Designing an antibody Fv against a bacterial DUF2267 domain-containing protein

Target sequence: MPFPSEYQRATDHFCAFLTEVRDRCGYGSSHQAYTTVQGVFQVFRCRLSLADAIRFAGALPVGMRALFIADWDPDEERLPFIDHAQMNCEVSQLRSEHNFSTRTAIEEVATCLWLHVDREKLEAVLAKLPTAAADFWSPV

Starting heavy and light chains, each numbered sequentially: VH: EVQLLESGGGLVQPGGSLRLSCAASGFKFRNYSMGWVRQAPGKGLEWVSSIKSNGGSTYYADSVKGRFTISRDNSKNTLYLQMNSLRAEDTAVYYCAKRLSRIVPGALAYWGQGTLVTVSS VL: DIQMTQSPSSLSASVGDRVTITCRASQYVFFAMNWYQQKPGKAPKLLIYSATILRSGVPSRFSGSGSGTDFTLTISSLQPEDFATYYCQQSSNKPRTFGQGTKVEIK

Backbone model:
Amino acid sequence: MPFPSEYQRATDHFCAFLTEVRDRCGYGSSHQAYTTVQGVFQVFRCRLSLADAIRFAGALPVGMRALFIADWDPDEERLPFIDHAQMNCEVSQLRSEHNFSTRTAIEEVATCLWLHVDREKLEAVLAKLPTAAADFWSPV
Amino acid sequence: EVQLLESGGGLVQPGGSLRLSCAASGFKFRNYSMGWVRQAPGKGLEWVSSIKSNGGSTYYADSVKGRFTISRDNSKNTLYLQMNSLRAEDTAVYYCAKRLSRIVPGALAYWGQGTLVTVSS
Amino acid sequence: DIQMTQSPSSLSASVGDRVTITCRASQYVFFAMNWYQQKPGKAPKLLIYSATILRSGVPSRFSGSGSGTDFTLTISSLQPEDFATYYCQQSSNKPRTFGQGTKVEIK
């Protein structure tokens, strides 16, 4: 039975993205890449309104979109955007039992994200978000 | 809105036992680490114990280790503190507390009203 | 365990005064330092988290500074409702630990 190609290739596309993150960050496993991406998404989404988070999620490929919204309490008190060094520390603290997140995890994941999304679609969504949200995903 | 309600405090003799409960509402309790903080009369705040969201890891202050057991029932949105071998120095108001978010390390944004535990002969 | 030392233990001040409370951690806590206000008979209230970030709804006269081991809470112009006890708390390491408190009293 035919399925939409987006869903048929979703797992392969997500695994390719994680492989890119693993290789750029120098991680020993794709699991380390997975938990790093998870942390980056969690740190980012807690700074968005629910509406803006849904808009951003809509620009992501299927596998990344699922990870972005997983385990989310949208009623949680919203945090302000702060400098990247502090947000990278938050990512590292989410993974404290593993102690392997890089100091530049946000920037590295952002670089990989832009290689693995529809760039025009992501650019259009980021243009409608607060400036700090767009800046979060800027590669250096 | 986040609400935390402690219960189970009271008067108990040294060596006795008491179980505190904290009923939680207004957030996805199962997604958060939870903890207990106590305050002896006229004294400062002391962290007592915390438990990870799935109950898999528990942590205790040295002053209570081996005597107190933290637990949770995610189906009932309830946090517990079993206190055994109570001593006079355990006399305090016990607060249940919730983090500001899952992201910010350990900042306790939401507190219950507290429940008084008095240990005396 | 990381010990938290606040200074001073108490202070007297007048409405309108600038108040400074310091907190020193016995080990590096980076910016995982939180500040609480507590009034008699009430639960503590989170004012500042991550050393410098003001919680939503907290007046802008409160500010936090520092990183690593040395931290400061400042009240730029003391108001009548600010007479309370203030606690610092590190959340870098378990067990999370509090300073002993600083009581701010009316002069």

All structures and outcomes below are a model's predictions, and none has been measured.

1. What do heavy Tyr59Asp, heavy Arg102Tyr and light Tyr49Glu together do to affinity? Result: They lower it, by prediction. The model can no longer place the antibody reliably, so the new contacts are unknown. Previously, Arg102 in CDR-H3 hydrogen-bonded to target Asp71 and Glu76, Tyr49 grazed target Leu79 and Pro80, and Tyr59 had no lasting partner. Adding two acids against an acid-rich site may be unfavorable. The starting design remains the template.

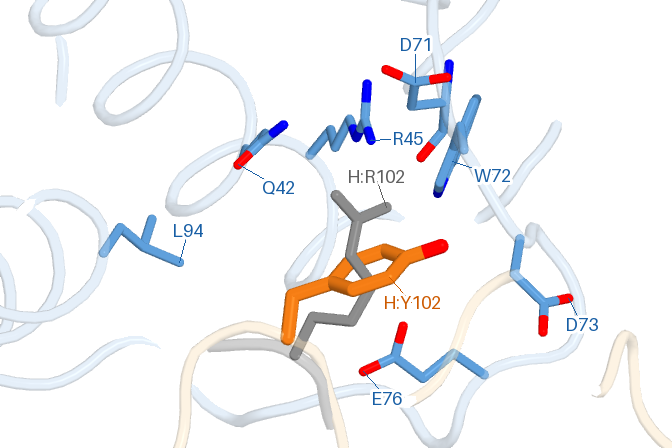
Heavy Arg102Tyr on the starting pose near target Arg45, Asp71 and Glu76, with old side chains gray, new ones orange and target residues blue. In every panel, a dashed line is a polar contact in that particular model; only those that persist from model to model count as bonds in the text.

2. Is light Phe30Asp likely to harm binding? Result: No, it is predicted to help greatly. Phe30 in CDR-L1 had no stable contact, whereas Asp30 rests against target Cys89. Heavy Lys28 and Arg102 gain salt bridges to target Asp73 and Glu76, and light Phe31 reaches target Ala85, though heavy Tyr32 and Leu100 lose packing. Exchanging an idle ring for a small polar group may let the whole interface resettle. This becomes the template.

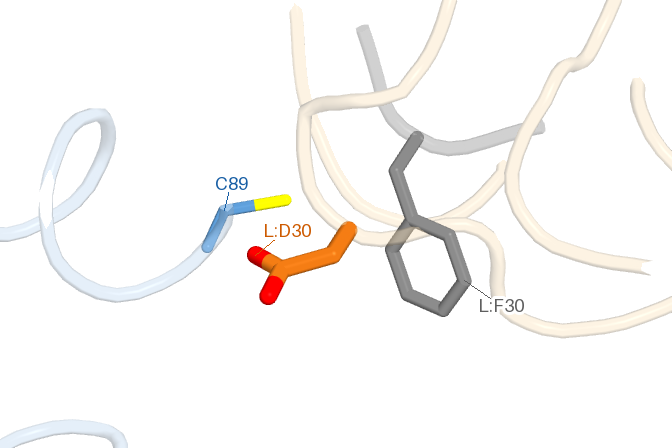
Light Phe30Asp beside target Cys89.

3. Does heavy Gly56Ser push affinity up or down? Result: Neither, the model suggests. This CDR-H2 position makes no lasting contact with either residue, so the added hydroxyl has no partner on the target. The template stands.

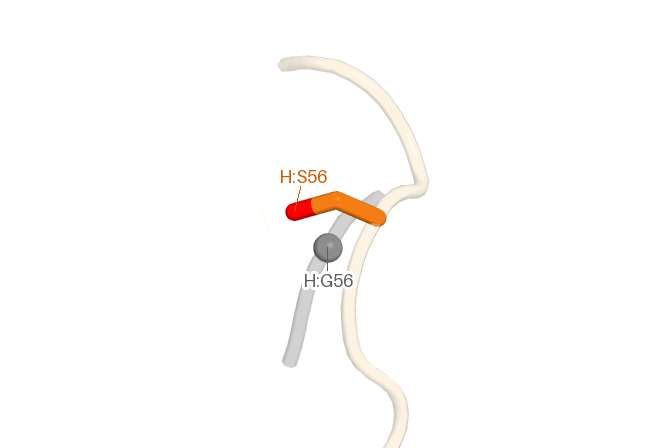
Heavy Gly56Ser, with no target residue close enough to draw.

4. Should light Ile53Val be considered a downgrade from the template? Result: No, it is a predicted upgrade. Both branched, nonpolar side chains lie against target Ile82 from CDR-L2. Valine keeps that contact with one carbon fewer, but the contacts do not explain why it does better. Val53 is carried forward.

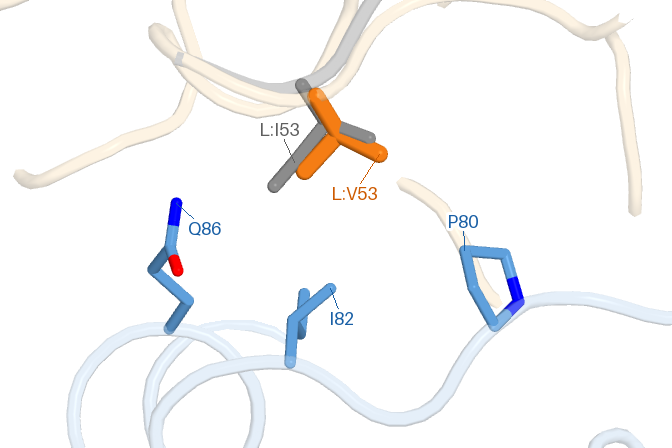
Light Ile53Val near target Pro80, Ile82 and Gln86.

5. Is heavy Ser101Ala with heavy Ile103Val an upgrade? Result: Yes, a computed upgrade. In CDR-H3, Ala101 keeps serine's contact with target Glu76 and adds Leu79. Val103 gives up Leu79 but still nestles among target Gln42, Val43, Cys46, Glu90 and Leu94. Heavy Tyr32 and Tyr59 gain hydrogen bonds to target Asp73 and Glu97, while heavy Val104 and Pro105 lose contacts. Smaller side chains may seat the loop better, though their separate contributions are unknown. Both enter the template.

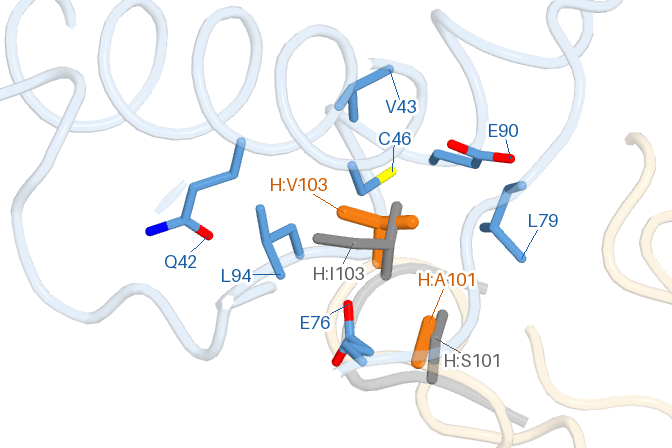
Heavy Ser101Ala and Ile103Val among target Gln42, Val43, Cys46, Glu76, Leu79, Glu90 and Leu94.

6. What does light Ser91Gln do to affinity? Result: Predicted affinity stays about the same. Despite its greater reach, glutamine in CDR-L3 only brushes target Gln93, as serine did. Elsewhere, light Tyr28 meets target Arg103 and heavy Tyr59 loses its hydrogen bond. We keep the template.

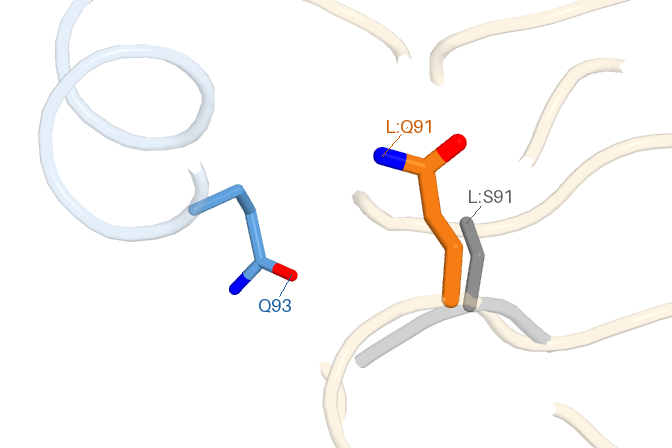
Light Ser91Gln beside target Gln93.

7. Are heavy Lys28Thr and heavy Arg102Gln together likely to be harmful? Result: No, they are likely neutral in the model. Position 28 in CDR-H1 skims target Asp73 either way. Gln102 loses arginine's packing with target Gln42 and Leu94 and its hydrogen bond to the Asp71 backbone, but keeps its own backbone bond to Glu76. Relief from repulsion by target Arg45 may offset the losses. Neither replacement is kept.

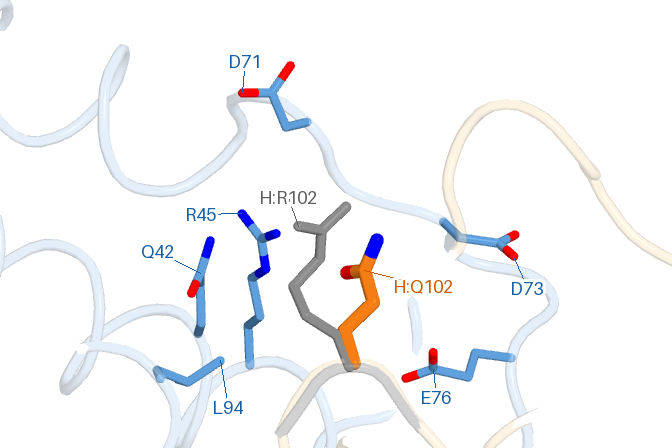
Heavy Arg102Gln near target Gln42, Arg45, Asp71, Glu76 and Leu94.

8. Which way do heavy Lys52Leu, Ala101Phe and Val103Ile move affinity? Result: Sharply down, by prediction. Leu52 in CDR-H2 cannot form lysine's salt bridge to target Glu97. Phe101 adds contacts with target Cys46 and Glu77, but Ile103 lacks valine's contacts with Val43 and Glu90, and heavy Tyr32 loses its bond to target Asp73. The extra bulk may unseat CDR-H3, although no replacement can be blamed alone. The template stays.

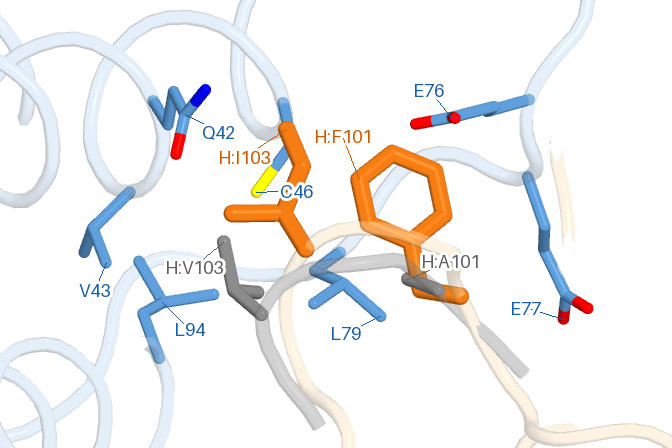
Heavy Ala101Phe and Val103Ile among target Gln42, Val43, Cys46, Glu76, Glu77, Leu79 and Leu94.

9. Would light Tyr49Phe count as a downgrade? Result: No, essentially a lateral move in predicted binding. This framework tyrosine grazed target Leu79 and Pro80, while phenylalanine sits more firmly against Leu79. The hydroxyl seems dispensable beside these nonpolar residues, but removing it earns nothing. Tyr49 stays.

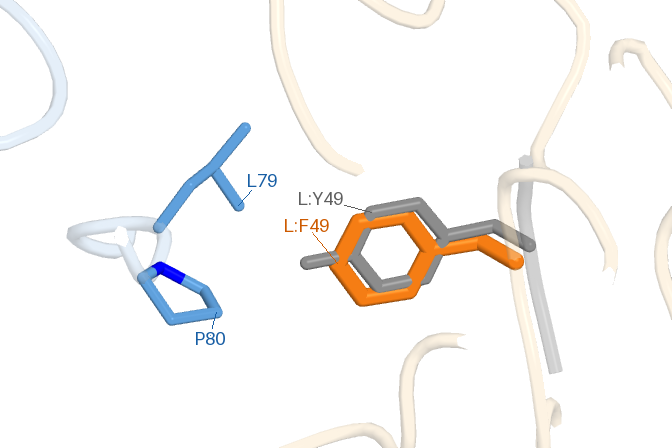
Light Tyr49Phe near target Leu79 and Pro80.

10. Do heavy Lys28Leu, light Ala32Leu and light Ser56Arg improve on the template? Result: No, the model sees a sideways move. All three firm up faint contacts: Leu28 meets target Asp73 and bonds to it through the backbone, Leu32 in CDR-L1 covers target Cys89 and Gln93, and Arg56 in CDR-L2 leans on target Glu77. However, heavy Arg102, heavy Val104 and light Phe31 each lose a contact, perhaps cancelling the gains. None is adopted.

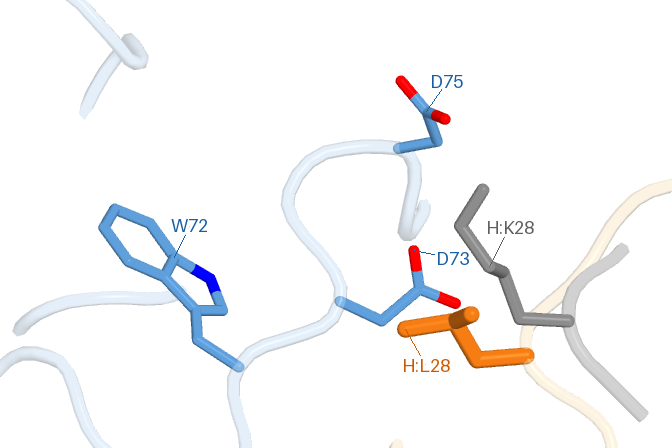
Heavy Lys28Leu near target Trp72, Asp73 and Asp75.

11. What do heavy Asn31Leu, Tyr32His and Val104Leu do to affinity? Result: They raise it in the model. In CDR-H1, Leu31 lies against target Asp73, which asparagine hardly reached. His32 keeps tyrosine's hydrogen bond to Asp73 and now also presses against it, while still touching target Glu76 without bonding to it. Leu104, like valine, contacts target Glu90. Heavy Arg102 gains a bond to target Gln42, while heavy Lys52 loses its salt bridge and heavy Ala101 its packing. A closer fit around Asp73 may explain the gain, but the three are not tested separately. All join the template.

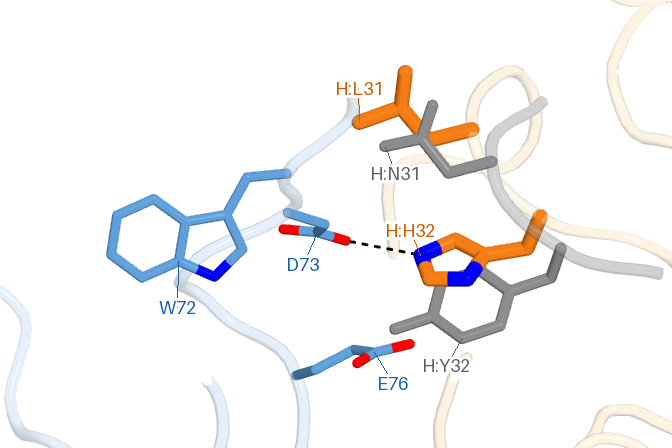
Heavy Asn31Leu and Tyr32His near target Trp72, Asp73 and Glu76.

12. Is light Thr52Asn likely to hurt binding? Result: No, it is predicted to be neutral. Threonine's hydroxyl and asparagine's amide each offer a hydrogen bond from CDR-L2 to target Gln86, so either small polar residue seems to serve. Thr52 stays.

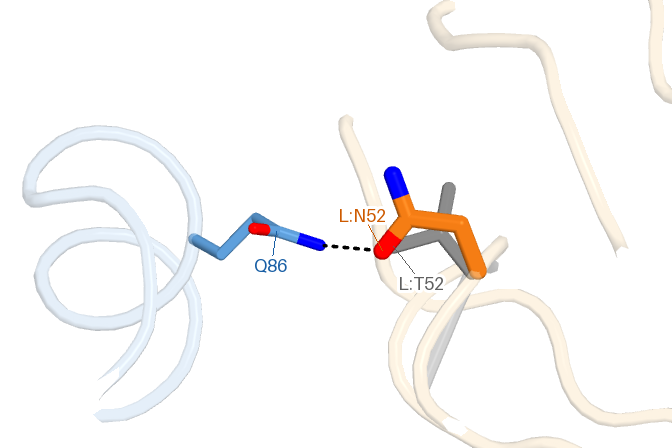
Light Thr52Asn beside target Gln86.

13. Do light Asp30Asn and light Ser92Asp send affinity up or down? Result: Neither direction, as computed. Asn30 touches target Cys89 just as aspartate did, and position 92 in CDR-L3 still only skims target Gln93. The benefit at position 30 may therefore owe more to size and polarity than to charge, though the new acid at 92 could mask a difference. The template holds.

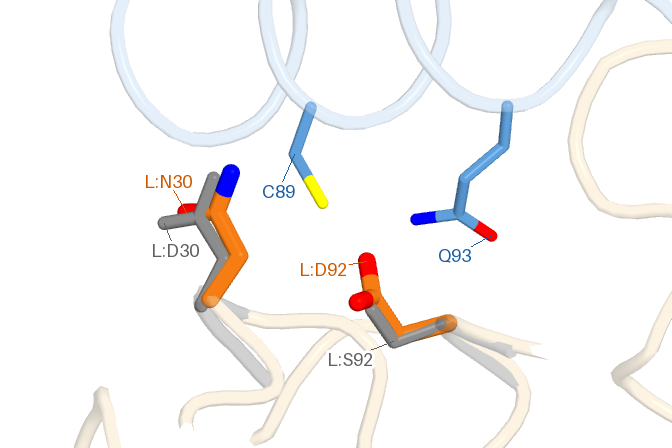
Light Asp30Asn and Ser92Asp near target Cys89 and Gln93.

14. Should heavy Arg102Gln on its own be considered a downgrade? Result: No, the predicted move is lateral. Glutamine gives up arginine's contacts with target Gln42 but hydrogen-bonds to target Arg45, formerly a like-charged neighbor, and to the Asp71 backbone. The bond from its own backbone to target Glu76 persists. Positive charge appears unnecessary here, but the template keeps Arg102.

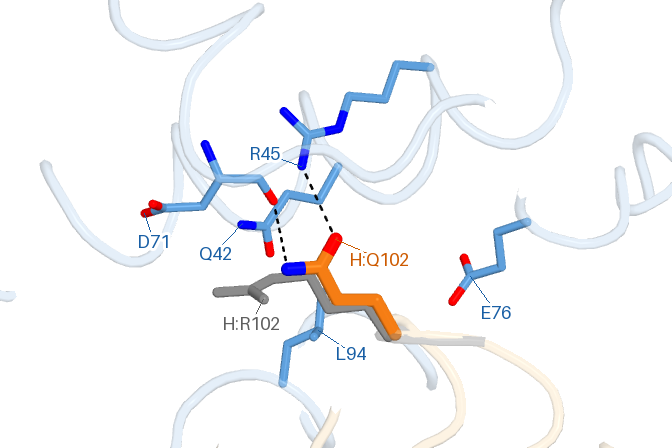
Heavy Arg102Gln among target Gln42, Arg45, Asp71, Glu76 and Leu94.

15. Is light Ser92Tyr an upgrade over the template? Result: No, predicted binding moves sideways. The ring trades a glancing contact with target Gln93 for an equally faint one with Asn99, and heavy Ala101 regains target Leu79. Position 92 seems too peripheral for size to matter. Ser92 stays.

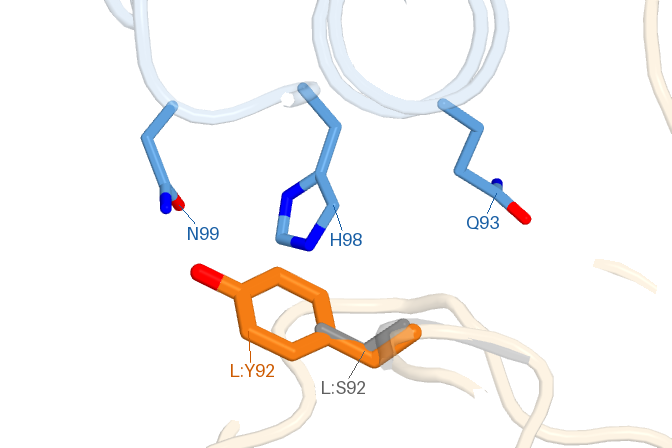
Light Ser92Tyr near target Gln93, His98 and Asn99.

16. How does heavy Asn54Thr affect affinity? Result: The computed affinity is essentially unchanged. Neither residue at this CDR-H2 position holds on to the target, and a contact gained between heavy Pro105 and target Gln93 brings no evident benefit. The template remains.

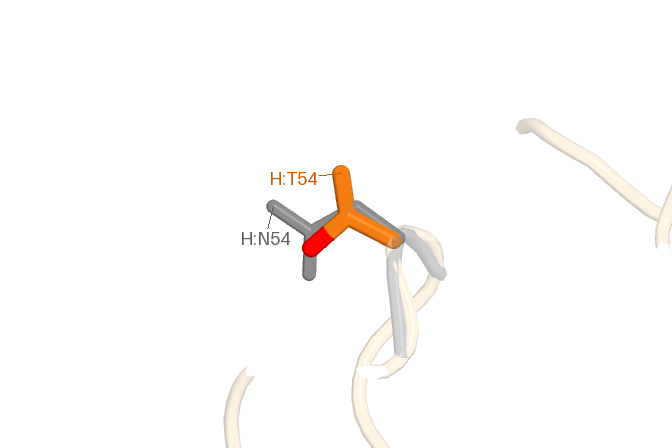
Heavy Asn54Thr, with no target residue within drawing range.

17. Are heavy Leu104Phe and light Arg55Val together likely to harm binding? Result: Yes, the predicted harm is large. Phe104 leaves target Glu90 for Leu94, and Val55 in CDR-L2 loses arginine's salt bridge to target Glu77. Heavy His32 and Leu100 lose packing with target Asp73 and Glu77, and heavy Arg102 shifts from target Gln42 to Asp71. The lost charge pair, a ring that displaces CDR-H3, or both could be responsible. Neither replacement is kept.

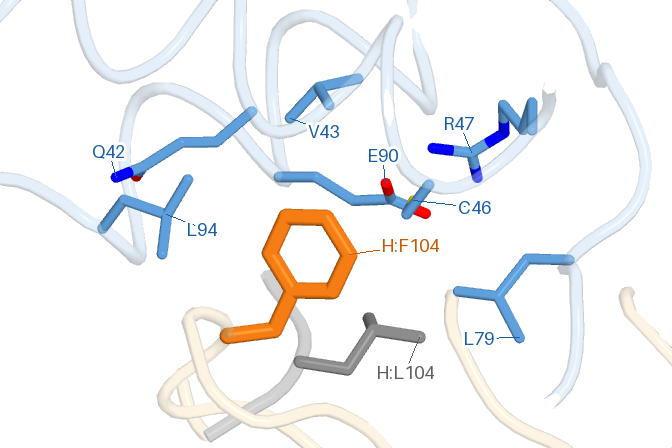
Heavy Leu104Phe among target Gln42, Val43, Cys46, Leu79, Glu90 and Leu94.

Design 11 is the best overall, and is predicted to bind far better than the start. It carries heavy Asn31Leu, Tyr32His, Ser101Ala, Ile103Val and Val104Leu, with light Phe30Asp and Ile53Val.

Its sequences are: VH: EVQLLESGGGLVQPGGSLRLSCAASGFKFRLHSMGWVRQAPGKGLEWVSSIKSNGGSTYYADSVKGRFTISRDNSKNTLYLQMNSLRAEDTAVYYCAKRLARVLPGALAYWGQGTLVTVSS VL: DIQMTQSPSSLSASVGDRVTITCRASQYVDFAMNWYQQKPGKAPKLLIYSATVLRSGVPSRFSGSGSGTDFTLTISSLQPEDFATYYCQQSSNKPRTFGQGTKVEIK

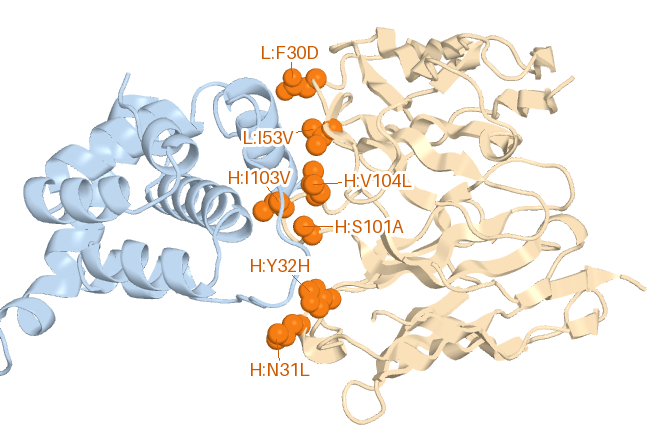
The final complex, with the target pale blue, the binder pale orange and side chains that differ from the start as orange spheres.

What does this target want? The predictions favor a compact, nonpolar CDR-H3 tip, with heavy Val103 among the helical target residues Gln42, Val43, Cys46, Glu90 and Leu94, flanked by a small heavy Ala101 and an aliphatic heavy Leu104. Heavy position 102 accepts arginine or glutamine, both bonding through the backbone to target Glu76.

Along the target's acidic loop, they favor positive charges and hydrogen-bond donors: light Arg55 and heavy Tyr110 at Glu77, and heavy His32 at Asp73, with heavy Leu31 alongside. Heavy Lys28 pairs with target Asp73 and Asp75 but appears replaceable. On the light chain, they favor a small polar residue at 30 against target Cys89, Phe31 over target Ala85, Gln86 and Cys89, a hydrogen-bonding residue at 52 for target Gln86, and valine at 53 against target Ile82.

The predictions discourage phenylalanine at light 30. They also caution against aromatic rings at heavy 101, 102 or 104, acids at heavy 59 or light 49, and removal of light Arg55, although each of these appears only alongside other replacements. The changes tried at heavy 54 and 56 and light 91 and 92 offer no predicted gain.